# Designing a nanobody against a HicB-like antitoxin

The target is a HicB-like antitoxin of toxin-antitoxin system domain-containing protein from the Patescibacteria group.

Target sequence: MNKKKILNYLIIIEPDERTGTDEPCFSVYCPILGLADSGDTIEEAMANMTELIKFHLESLSKEGEPIPIEKPEKGIIGTLQVPLPKLAKLIPA

Starting nanobody, numbered sequentially rather than by an antibody scheme: QVQLQESGGGLVQAGGSLRLSCAASGNTHSVRILGWYRQAPGKEREFVAAIAYNGLTLYADSVKGRFTISRDNAKNTVYLQMNSLKPEDTAVYYCASWNKDYWGQGTQVTVSS

Backbone model:
């Protein structure tokens, strides 16, 4: 068992607002683990999620629970160019 | 900066119970995972339990089933309920962030036979 123990997890980061105060922040979500966190900057959100994932995996390991992992055949993130329909109205999502 | 203040320590007989509290103040958003460490005389500091903002918990094997960690996010306070206490639990208990950047001053727990 001489393999490195590096796991990769997909996270999704979005601009957001804090509940109750509407202060800007960034939300971060890890779908395969079902974990959510946030930060004042993207870097903080990533750091907070990293710490939460590490804690979660430690907890799962202590309980003897299996650790979910990203599978090699997971999808591809990409962009596509499509024509704009006639008379279209655009709204930022 | 974050300040951590423990309370609830004391003297208790073996088999008894005690509840520790850790109140966090300051920039509490920067402390997502809080926990308890303890240090008995002549021993190295050891992990006891931790709880994340979302409620996930982690316990040392030596306390699992006897100690329960919980938190009240509205009060920025973490609690350690210690049941079935043993003389081996005698130590100074420290509240700390899980990354060990912030530490409280400690509260003494003494369990007598």
């Amino acid at each position: 068992m001489n393999k490195k123990k590096i796991l990769n997890y997909l996270i999704i980061i979005e601009p957001d607002e804090r509940t109750g105060t509407d202060e800007p922040c960034f939300s971060v979500y890890c779908p395969i683990l079902g974990l959510a966190d946030s930060g004042d900057t993207i870097e903080e959100a990533m750091a907070n999620m990293t710490e939460l994932i590490k804690f979660h995996l430690e907890s799962l390991s202590k309980e003897g629970e299996p650790i979910p992992i990203e599978k090699p055949e997971k999808g591809i993130i990409g962009t596509l160019q499509v024509p704009l329909p006639k008379l279209a109205k655009l709204i930022p999502a | 900066q974050v300040q951590l203040q423990e309370s609830g320590g004391g003297l208790v007989q073996a088999g008894g119970s005690l509840r520790l509290s850790c109140a966090a103040s300051g920039n509490t958003h920067s402390v997502r995972i809080l926990g308890w460490y303890r240090q008995a005389p002549g021993k190295e500091r050891e992990f006891v339990a931790a709880i994340a903002y979302n409620g996930l918990t982690l316990y040392a094997d030596s306390v699992k089933g006897r100690f329960t960690i919980s938190r009240d996010n509205a009060k920025n306070t973490v609690y350690l309920q210690m049941n079935s206490l043993k003389p081996e639990d005698t130590a100074v208990y420290y509240c700390a962030s899980w990354n060990k950047d912030y530490w409280g001053q400690g509260t003494q727990v003494t369990v007598s036979s």

All structures and changes in binding here come from computation, not measurement.

1. The starting design is the first template. In its CDR2, A50 touches target F55, and L56 touches target F55 and H56. Should a mutant with A to Y at position 50 and L to M at position 56 be considered a gain-of-binding variant? No, it is predicted to lose binding, and the template stays. The complex cannot be modelled reliably. Tyrosine may crowd F55, but the swaps are not tested separately.

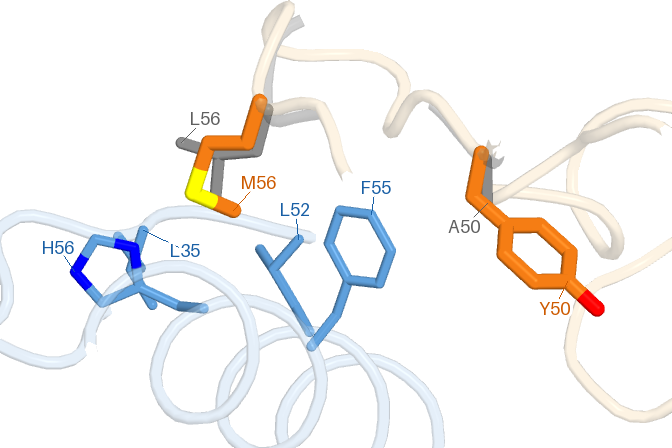
A50Y and L56M near target L35, L52, F55 and H56, with old side chains gray, new ones orange and target residues blue, as in the other close-ups. Here and below, any dashes link polar atoms that lie close in one sampled model; the description keeps to bonds found in a majority of the models.

2. Binder A52, in CDR2, also rests against target F55. In which direction does A to V at position 52 shift affinity? Downward; predicted affinity drops, and the swap is discarded. No dependable binding geometry emerges. Since valine is also hydrophobic, the likely problem is too little room for its branched side chain.

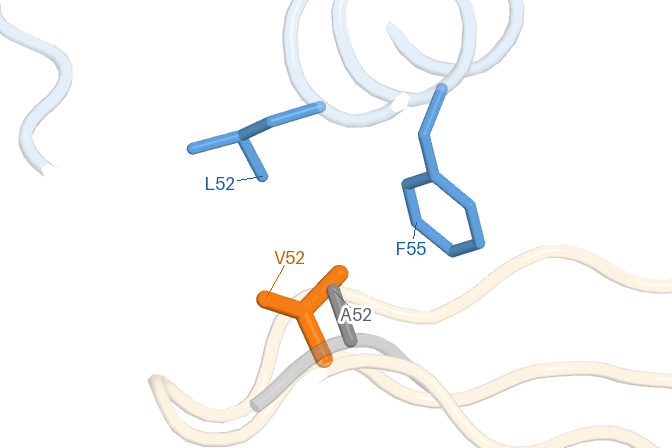
A52V near target L52 and F55.

3. Binder L58, in CDR2, lies against target F55, E58, S59 and K62. What does L to Q at position 58 do to binding? It enhances predicted binding, and this mutant becomes the template. Q58 still touches F55 and hydrogen-bonds to that residue's backbone and to target S59. Elsewhere, binder H29 gains a backbone hydrogen bond to target N48, while binder T57 loses one to S59. An amide probably suits this largely polar stretch of helix better than a hydrocarbon does.

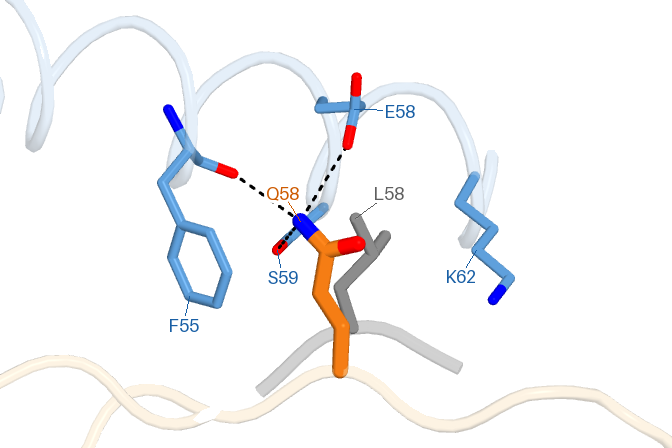
L58Q with target F55, E58, S59 and K62.

4. Binder H29, in CDR1, touches target R18 and D40 and has that backbone bond to N48. Binder W98, in CDR3, meets target E51, F55 and E58. Is a mutant with H to S at position 29 and W to Y at position 98 a gain-of-binding variant? Yes, it is predicted to gain binding, and both swaps enter the template. S29 keeps the backbone bond and hydrogen-bonds to target D40 and E44. Y98 preserves the aromatic packing and adds a hydrogen bond to target E58. Each places a hydroxyl near acidic groups, so either or both could be responsible.

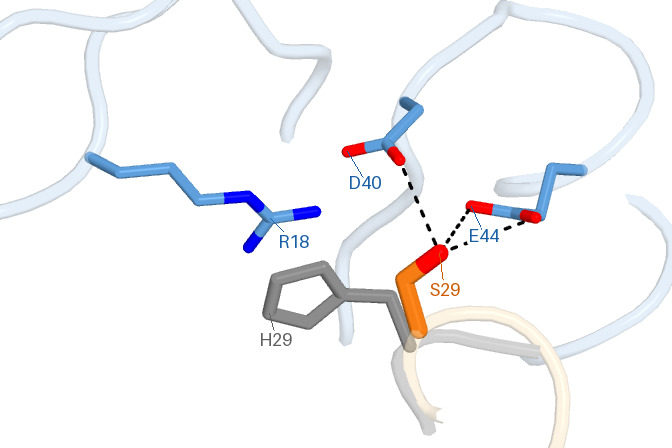
H29S with target R18, D40 and E44.

5. In CDR2, binder I51 only grazes target F55, and binder N54 touches target L52. Which way does affinity move with I to L at position 51 and N to T at position 54? Sharply downward in the prediction, so neither swap is kept. The nanobody has no reliable placement on the target. The modest original contacts do not explain so large a loss, though altered branching might disturb the loop's shape.

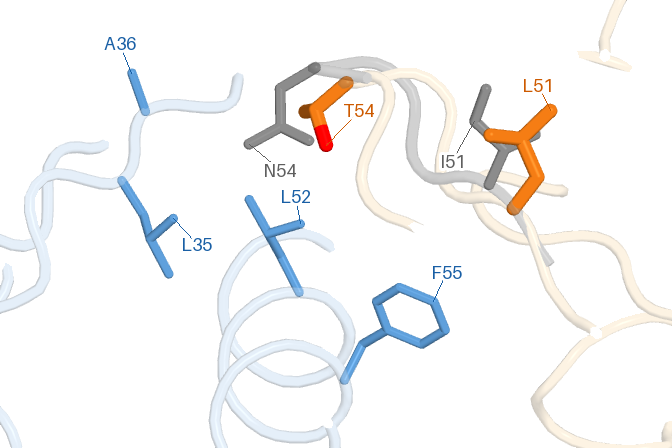
I51L and N54T near target L35, A36, L52 and F55.

6. Binder S30, in CDR1, touches target E44. Binder Q58 contacts target F55 and, in this template, hydrogen-bonds to its backbone and to target E58 and S59. What do S to L at position 30 and Q to L at position 58 do to binding? They greatly impair predicted binding and are dropped. L30 finds no lasting partner, and L58 trades hydrogen bonds for packing. Binder T57 regains its backbone bond to S59, but binder S29 loses its bonds to target D40 and N48. A disturbed CDR1 may therefore contribute alongside the missing amide.

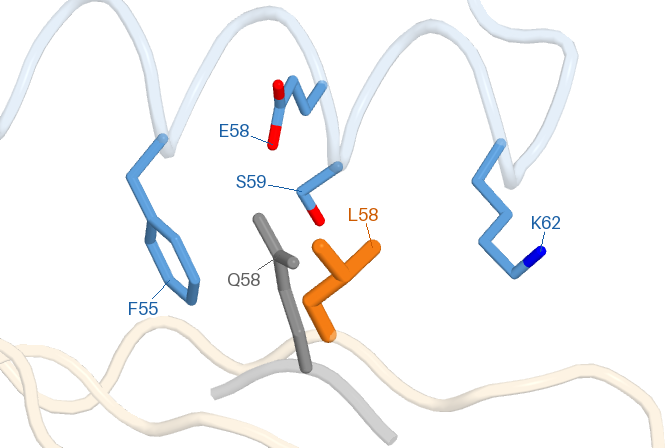
Q58L with target F55, E58, S59 and K62.

7. The template's Q58 bonds to target E58, S59 and the backbone of F55. Should Q to N at position 58 be considered a gain-of-binding swap? No, the mutant is predicted to lose binding, and glutamine stays. N58 keeps the bonds to F55 and S59 but not the one to target E58, while binder N99 gains a hydrogen bond to target E51. Being one carbon shorter, asparagine probably cannot reach all of glutamine's partners.

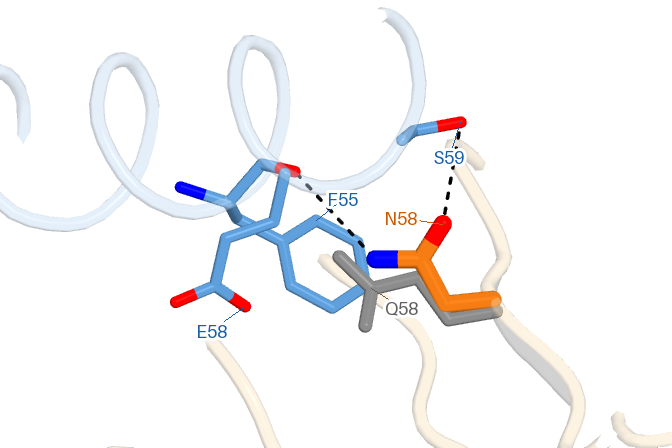
Q58N with target F55, E58 and S59.

8. Binder S29 hydrogen-bonds to target D40 and E44, and binder L56 leans on target F55 and H56. In which direction do S to Y at position 29 and L to D at position 56 shift affinity? Downward; predicted affinity falls steeply, and the template stands. Y29 lies along target R18, S38, G39 and D40, bonding to S38 and keeping the backbone bond to N48, but serine's bonds to the acids are gone. D56 touches only F55. Lost contacts at either position could explain the drop.

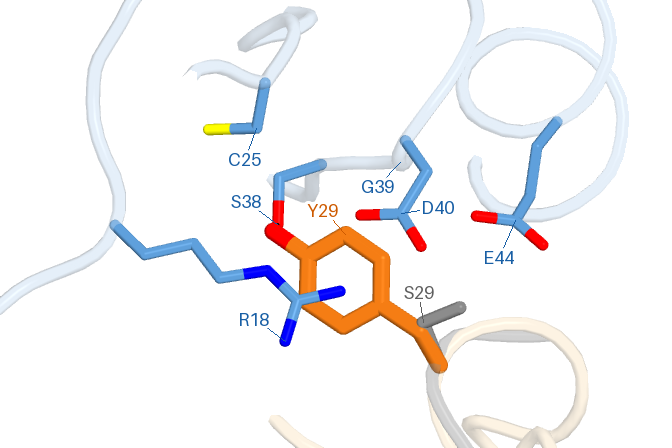
S29Y with target R18, S38, G39, D40 and E44.

9. Binder N27, in CDR1, just brushes target D40 and E44, while binder Q58 bonds to target F55, E58 and S59. What do N to H at position 27 and Q to L at position 58 do to binding? They leave predicted binding about unchanged and are not adopted. H27 hydrogen-bonds to E44, L58 makes only packing contacts, and binder N99 replaces Y98 against target E51. Since glutamine beat leucine in mutant 3, the new histidine bond may be offsetting a loss at position 58.

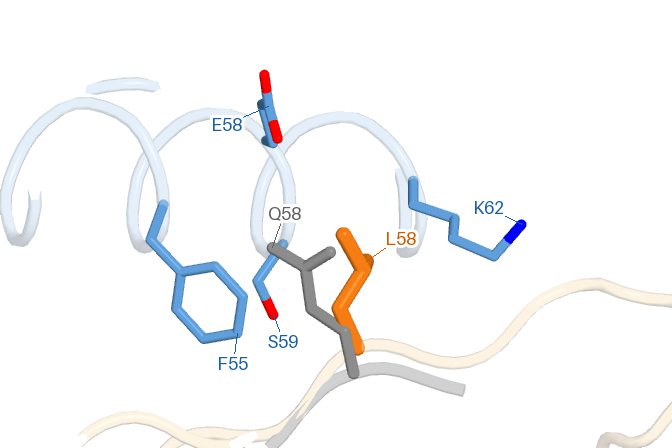
Q58L with target F55, E58, S59 and K62.

10. Binder R32, in CDR1, forms a salt bridge with target D37, touches N48 and sits near the similarly charged target R18. Is R to E at position 32 a gain-of-binding swap? No, it is predicted to lose a great deal of binding, so arginine remains. E32 still touches D37 and N48, but now sets one negative charge against another, and binder Y98 slips away from target E51. The bridge to D37 apparently matters more than any repulsion from R18.

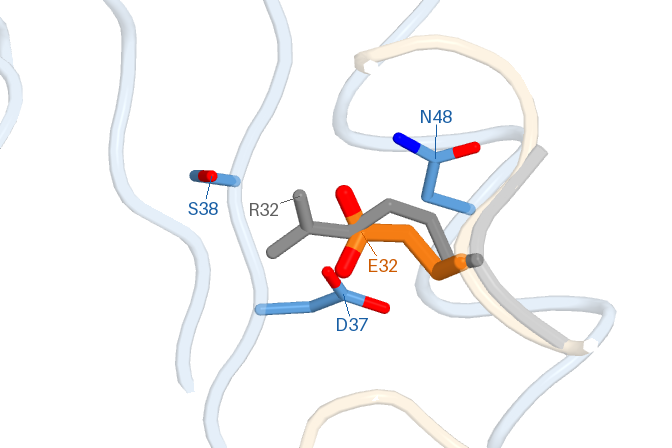
R32E with target D37, S38 and N48.

11. Binder S29 bonds to target D40, E44 and N48, and binder Y59, in CDR2, has a backbone hydrogen bond to target K62. Which way does affinity move with S to L at position 29 and Y to H at position 59? Far downward in the model, and both swaps are discarded. H59 keeps the backbone bond, whereas L29 merely touches target R18, and binder S30 loses contact with E44. Leucine cannot replace a hydroxyl's bonds, making it the likelier cause, though it is not tested alone.

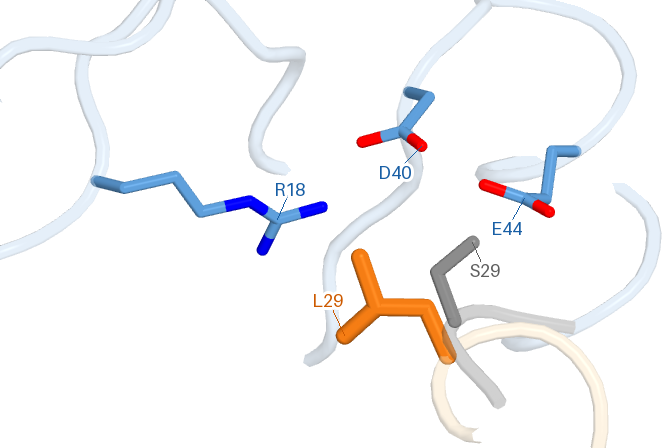
S29L with target R18, D40 and E44.

12. Binder S29 engages target D40 and E44, and binder I33, also in CDR1, rests on target E51 and F55. What do S to R at position 29 and I to V at position 33 do to binding? They severely impair predicted binding, and the template is retained. R29 forms a salt bridge with D40 but also presses against the positive target R18, and binder positions 29 and 30 both lose E44. V33 still touches F55, and it and binder R32 make backbone bonds to E51. Repulsion, the lost E44 contacts or valine's smaller size may outweigh these additions.

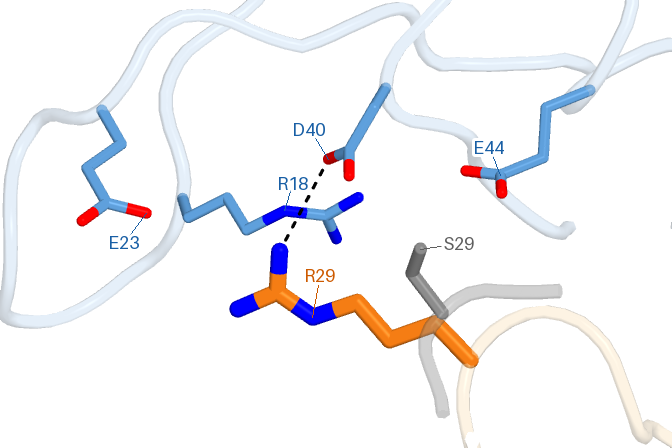
S29R with target R18, E23, D40 and E44.

13. Binder S29 bonds to target D40, E44 and N48, and its neighbor S30 touches E44. Should a mutant with S to W at position 29 and S to M at position 30 be considered a gain-of-binding variant? No, a large loss is predicted, and both serines stay. The modelled complex is too uncertain to yield contacts. Bulky, mostly nonpolar side chains plausibly fit poorly against this charged patch.

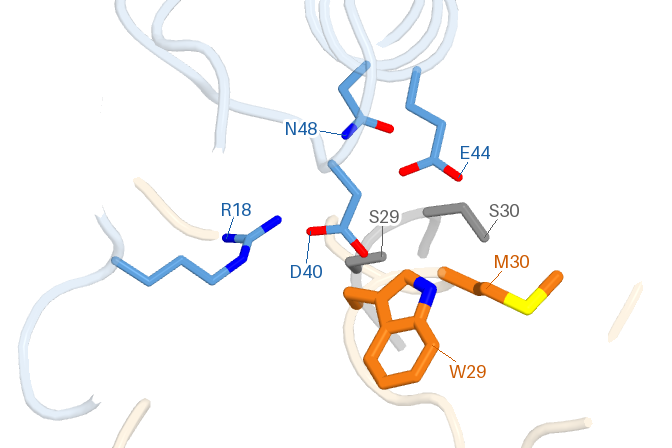
S29W and S30M near target R18, D40, E44 and N48.

14. Binder Q58 sits against target F55, bonding to its backbone and to target E58 and S59. In which direction does Q to H at position 58 shift affinity? Downward; predicted affinity drops heavily, and the swap is rejected. No trustworthy arrangement of the pair is found. Histidine can hydrogen-bond, but its rigid ring may not fit a space that takes glutamine, asparagine or leucine.

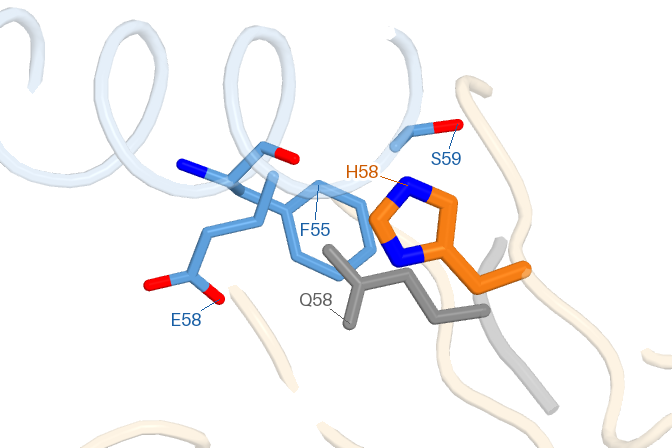
Q58H near target F55, E58 and S59.

15. Binder I33 touches target E51 and F55, and binder L56 touches target F55 and H56. What do I to F at position 33 and L to G at position 56 do to binding? They strongly impair predicted binding, and neither is carried forward. The model settles on no convincing complex. Phenylalanine may overfill one side of F55, while glycine may leave another uncovered and loosen CDR2.

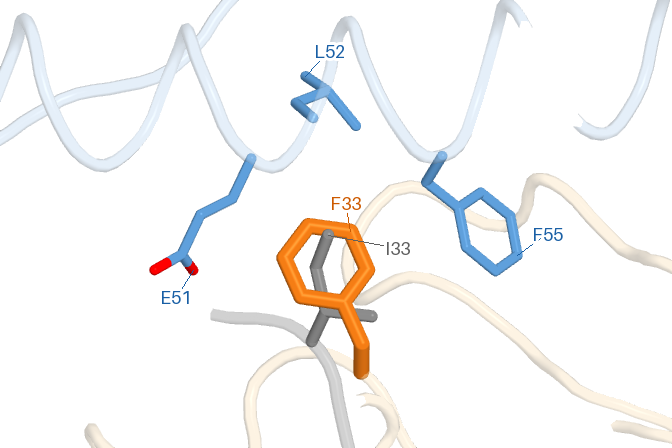
I33F near target E51, L52 and F55.

16. Binder S30 lies against target E44. Is S to N at position 30 a gain-of-binding swap? No, the mutant is predicted to lose binding, and the template keeps serine. N30 touches E44 too, so the contacts do not explain the result. A preference for a small side chain would fit this mutant and those with leucine or methionine here.

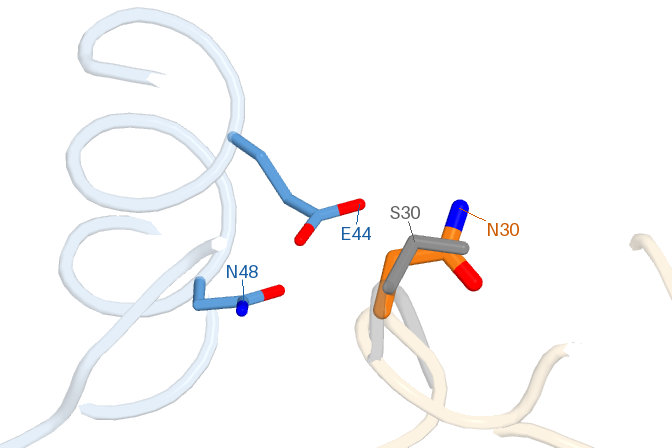
S30N with target E44 and N48.

17. Binder N54 touches target L52, and binder L56 touches target F55 and H56. Which way does affinity move with N to Q at position 54 and L to E at position 56? Upward; predicted affinity rises, and this mutant becomes the template. Q54 keeps the L52 contact and hydrogen-bonds to target D37 and the backbone of A36. E56 keeps leucine's contacts and adds hydrogen bonds to target H56 and S59, which the shorter aspartate in mutant 8 does not make. Reach combined with polar tips probably helps, though the credit cannot be divided between the swaps.

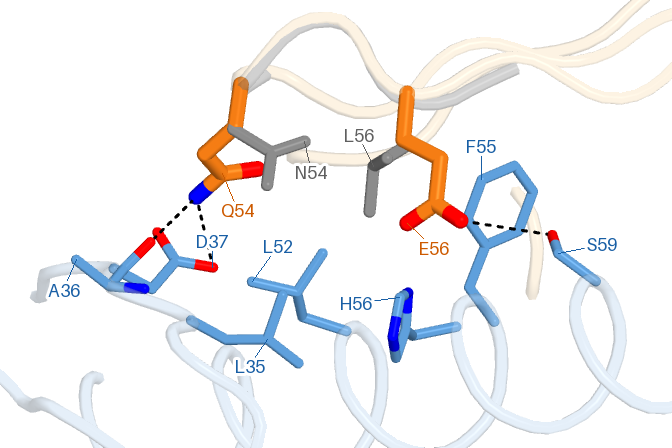
N54Q and L56E with target A36, D37, L52, F55, H56 and S59.

18. Binder S29 bonds to target D40, E44 and N48, and binder R32 forms its salt bridge with target D37. What do S to Y at position 29 and R to N at position 32 do to binding? They impair predicted binding by a wide margin, and the template is unchanged. No reliable complex is obtained. Removing serine's small hydroxyl side chain and arginine's charge together probably leaves CDR1 poorly anchored.

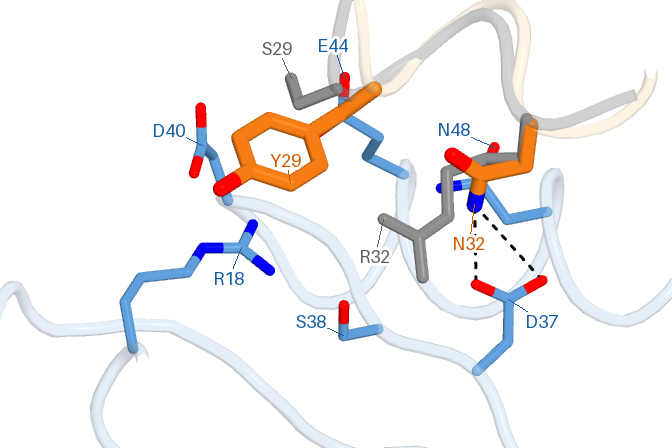
S29Y and R32N near target R18, D37, D40, E44 and N48.

The best design overall is mutant 17, with a confidently modelled interface and far better predicted binding than the start. It carries H to S at position 29, N to Q at 54, L to E at 56, L to Q at 58 and W to Y at 98.

Final sequence: QVQLQESGGGLVQAGGSLRLSCAASGNTSSVRILGWYRQAPGKEREFVAAIAYQGETQYADSVKGRFTISRDNAKNTVYLQMNSLKPEDTAVYYCASYNKDYWGQGTQVTVSS

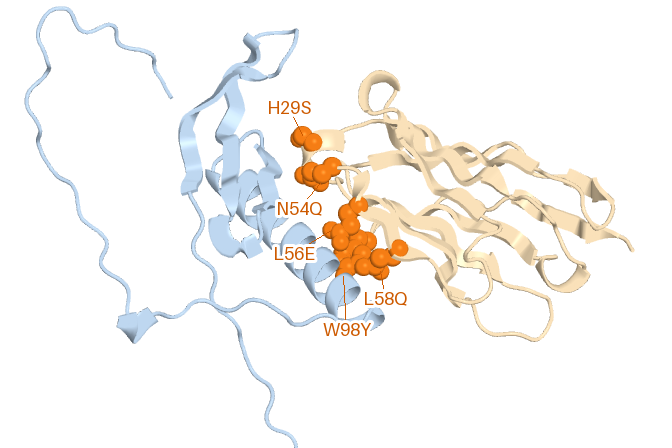
The whole final complex, with the target pale blue, the binder pale orange and side chains that differ from the start as orange spheres.

The predictions favor a close fit around target F55, provided by binder I33, A50, A52, E56, Q58 and Y98. Position 52 prefers alanine to valine, and mutants with new aromatic rings at 33 or 50 fare poorly, although each includes another swap.

Around that center, the predictions favor polar side chains with enough reach. Binder Q58 bonds to target F55, E58, S59 and, in the final model, K62. Binder Q54 reaches target A36 and D37, binder E56 reaches target H56 and S59, and binder Y98 bonds to target E58. Framework K64 adds a salt bridge to target E63.

In CDR1, the favored pattern is a positive charge at position 32 for target D37, with small serines at 29 and 30 facing the target's D40 and E44 patch. The predictions argue against a negative charge at 32, against asparagine or histidine at 58 and, mostly from paired swaps, against larger residues at 29 and 30.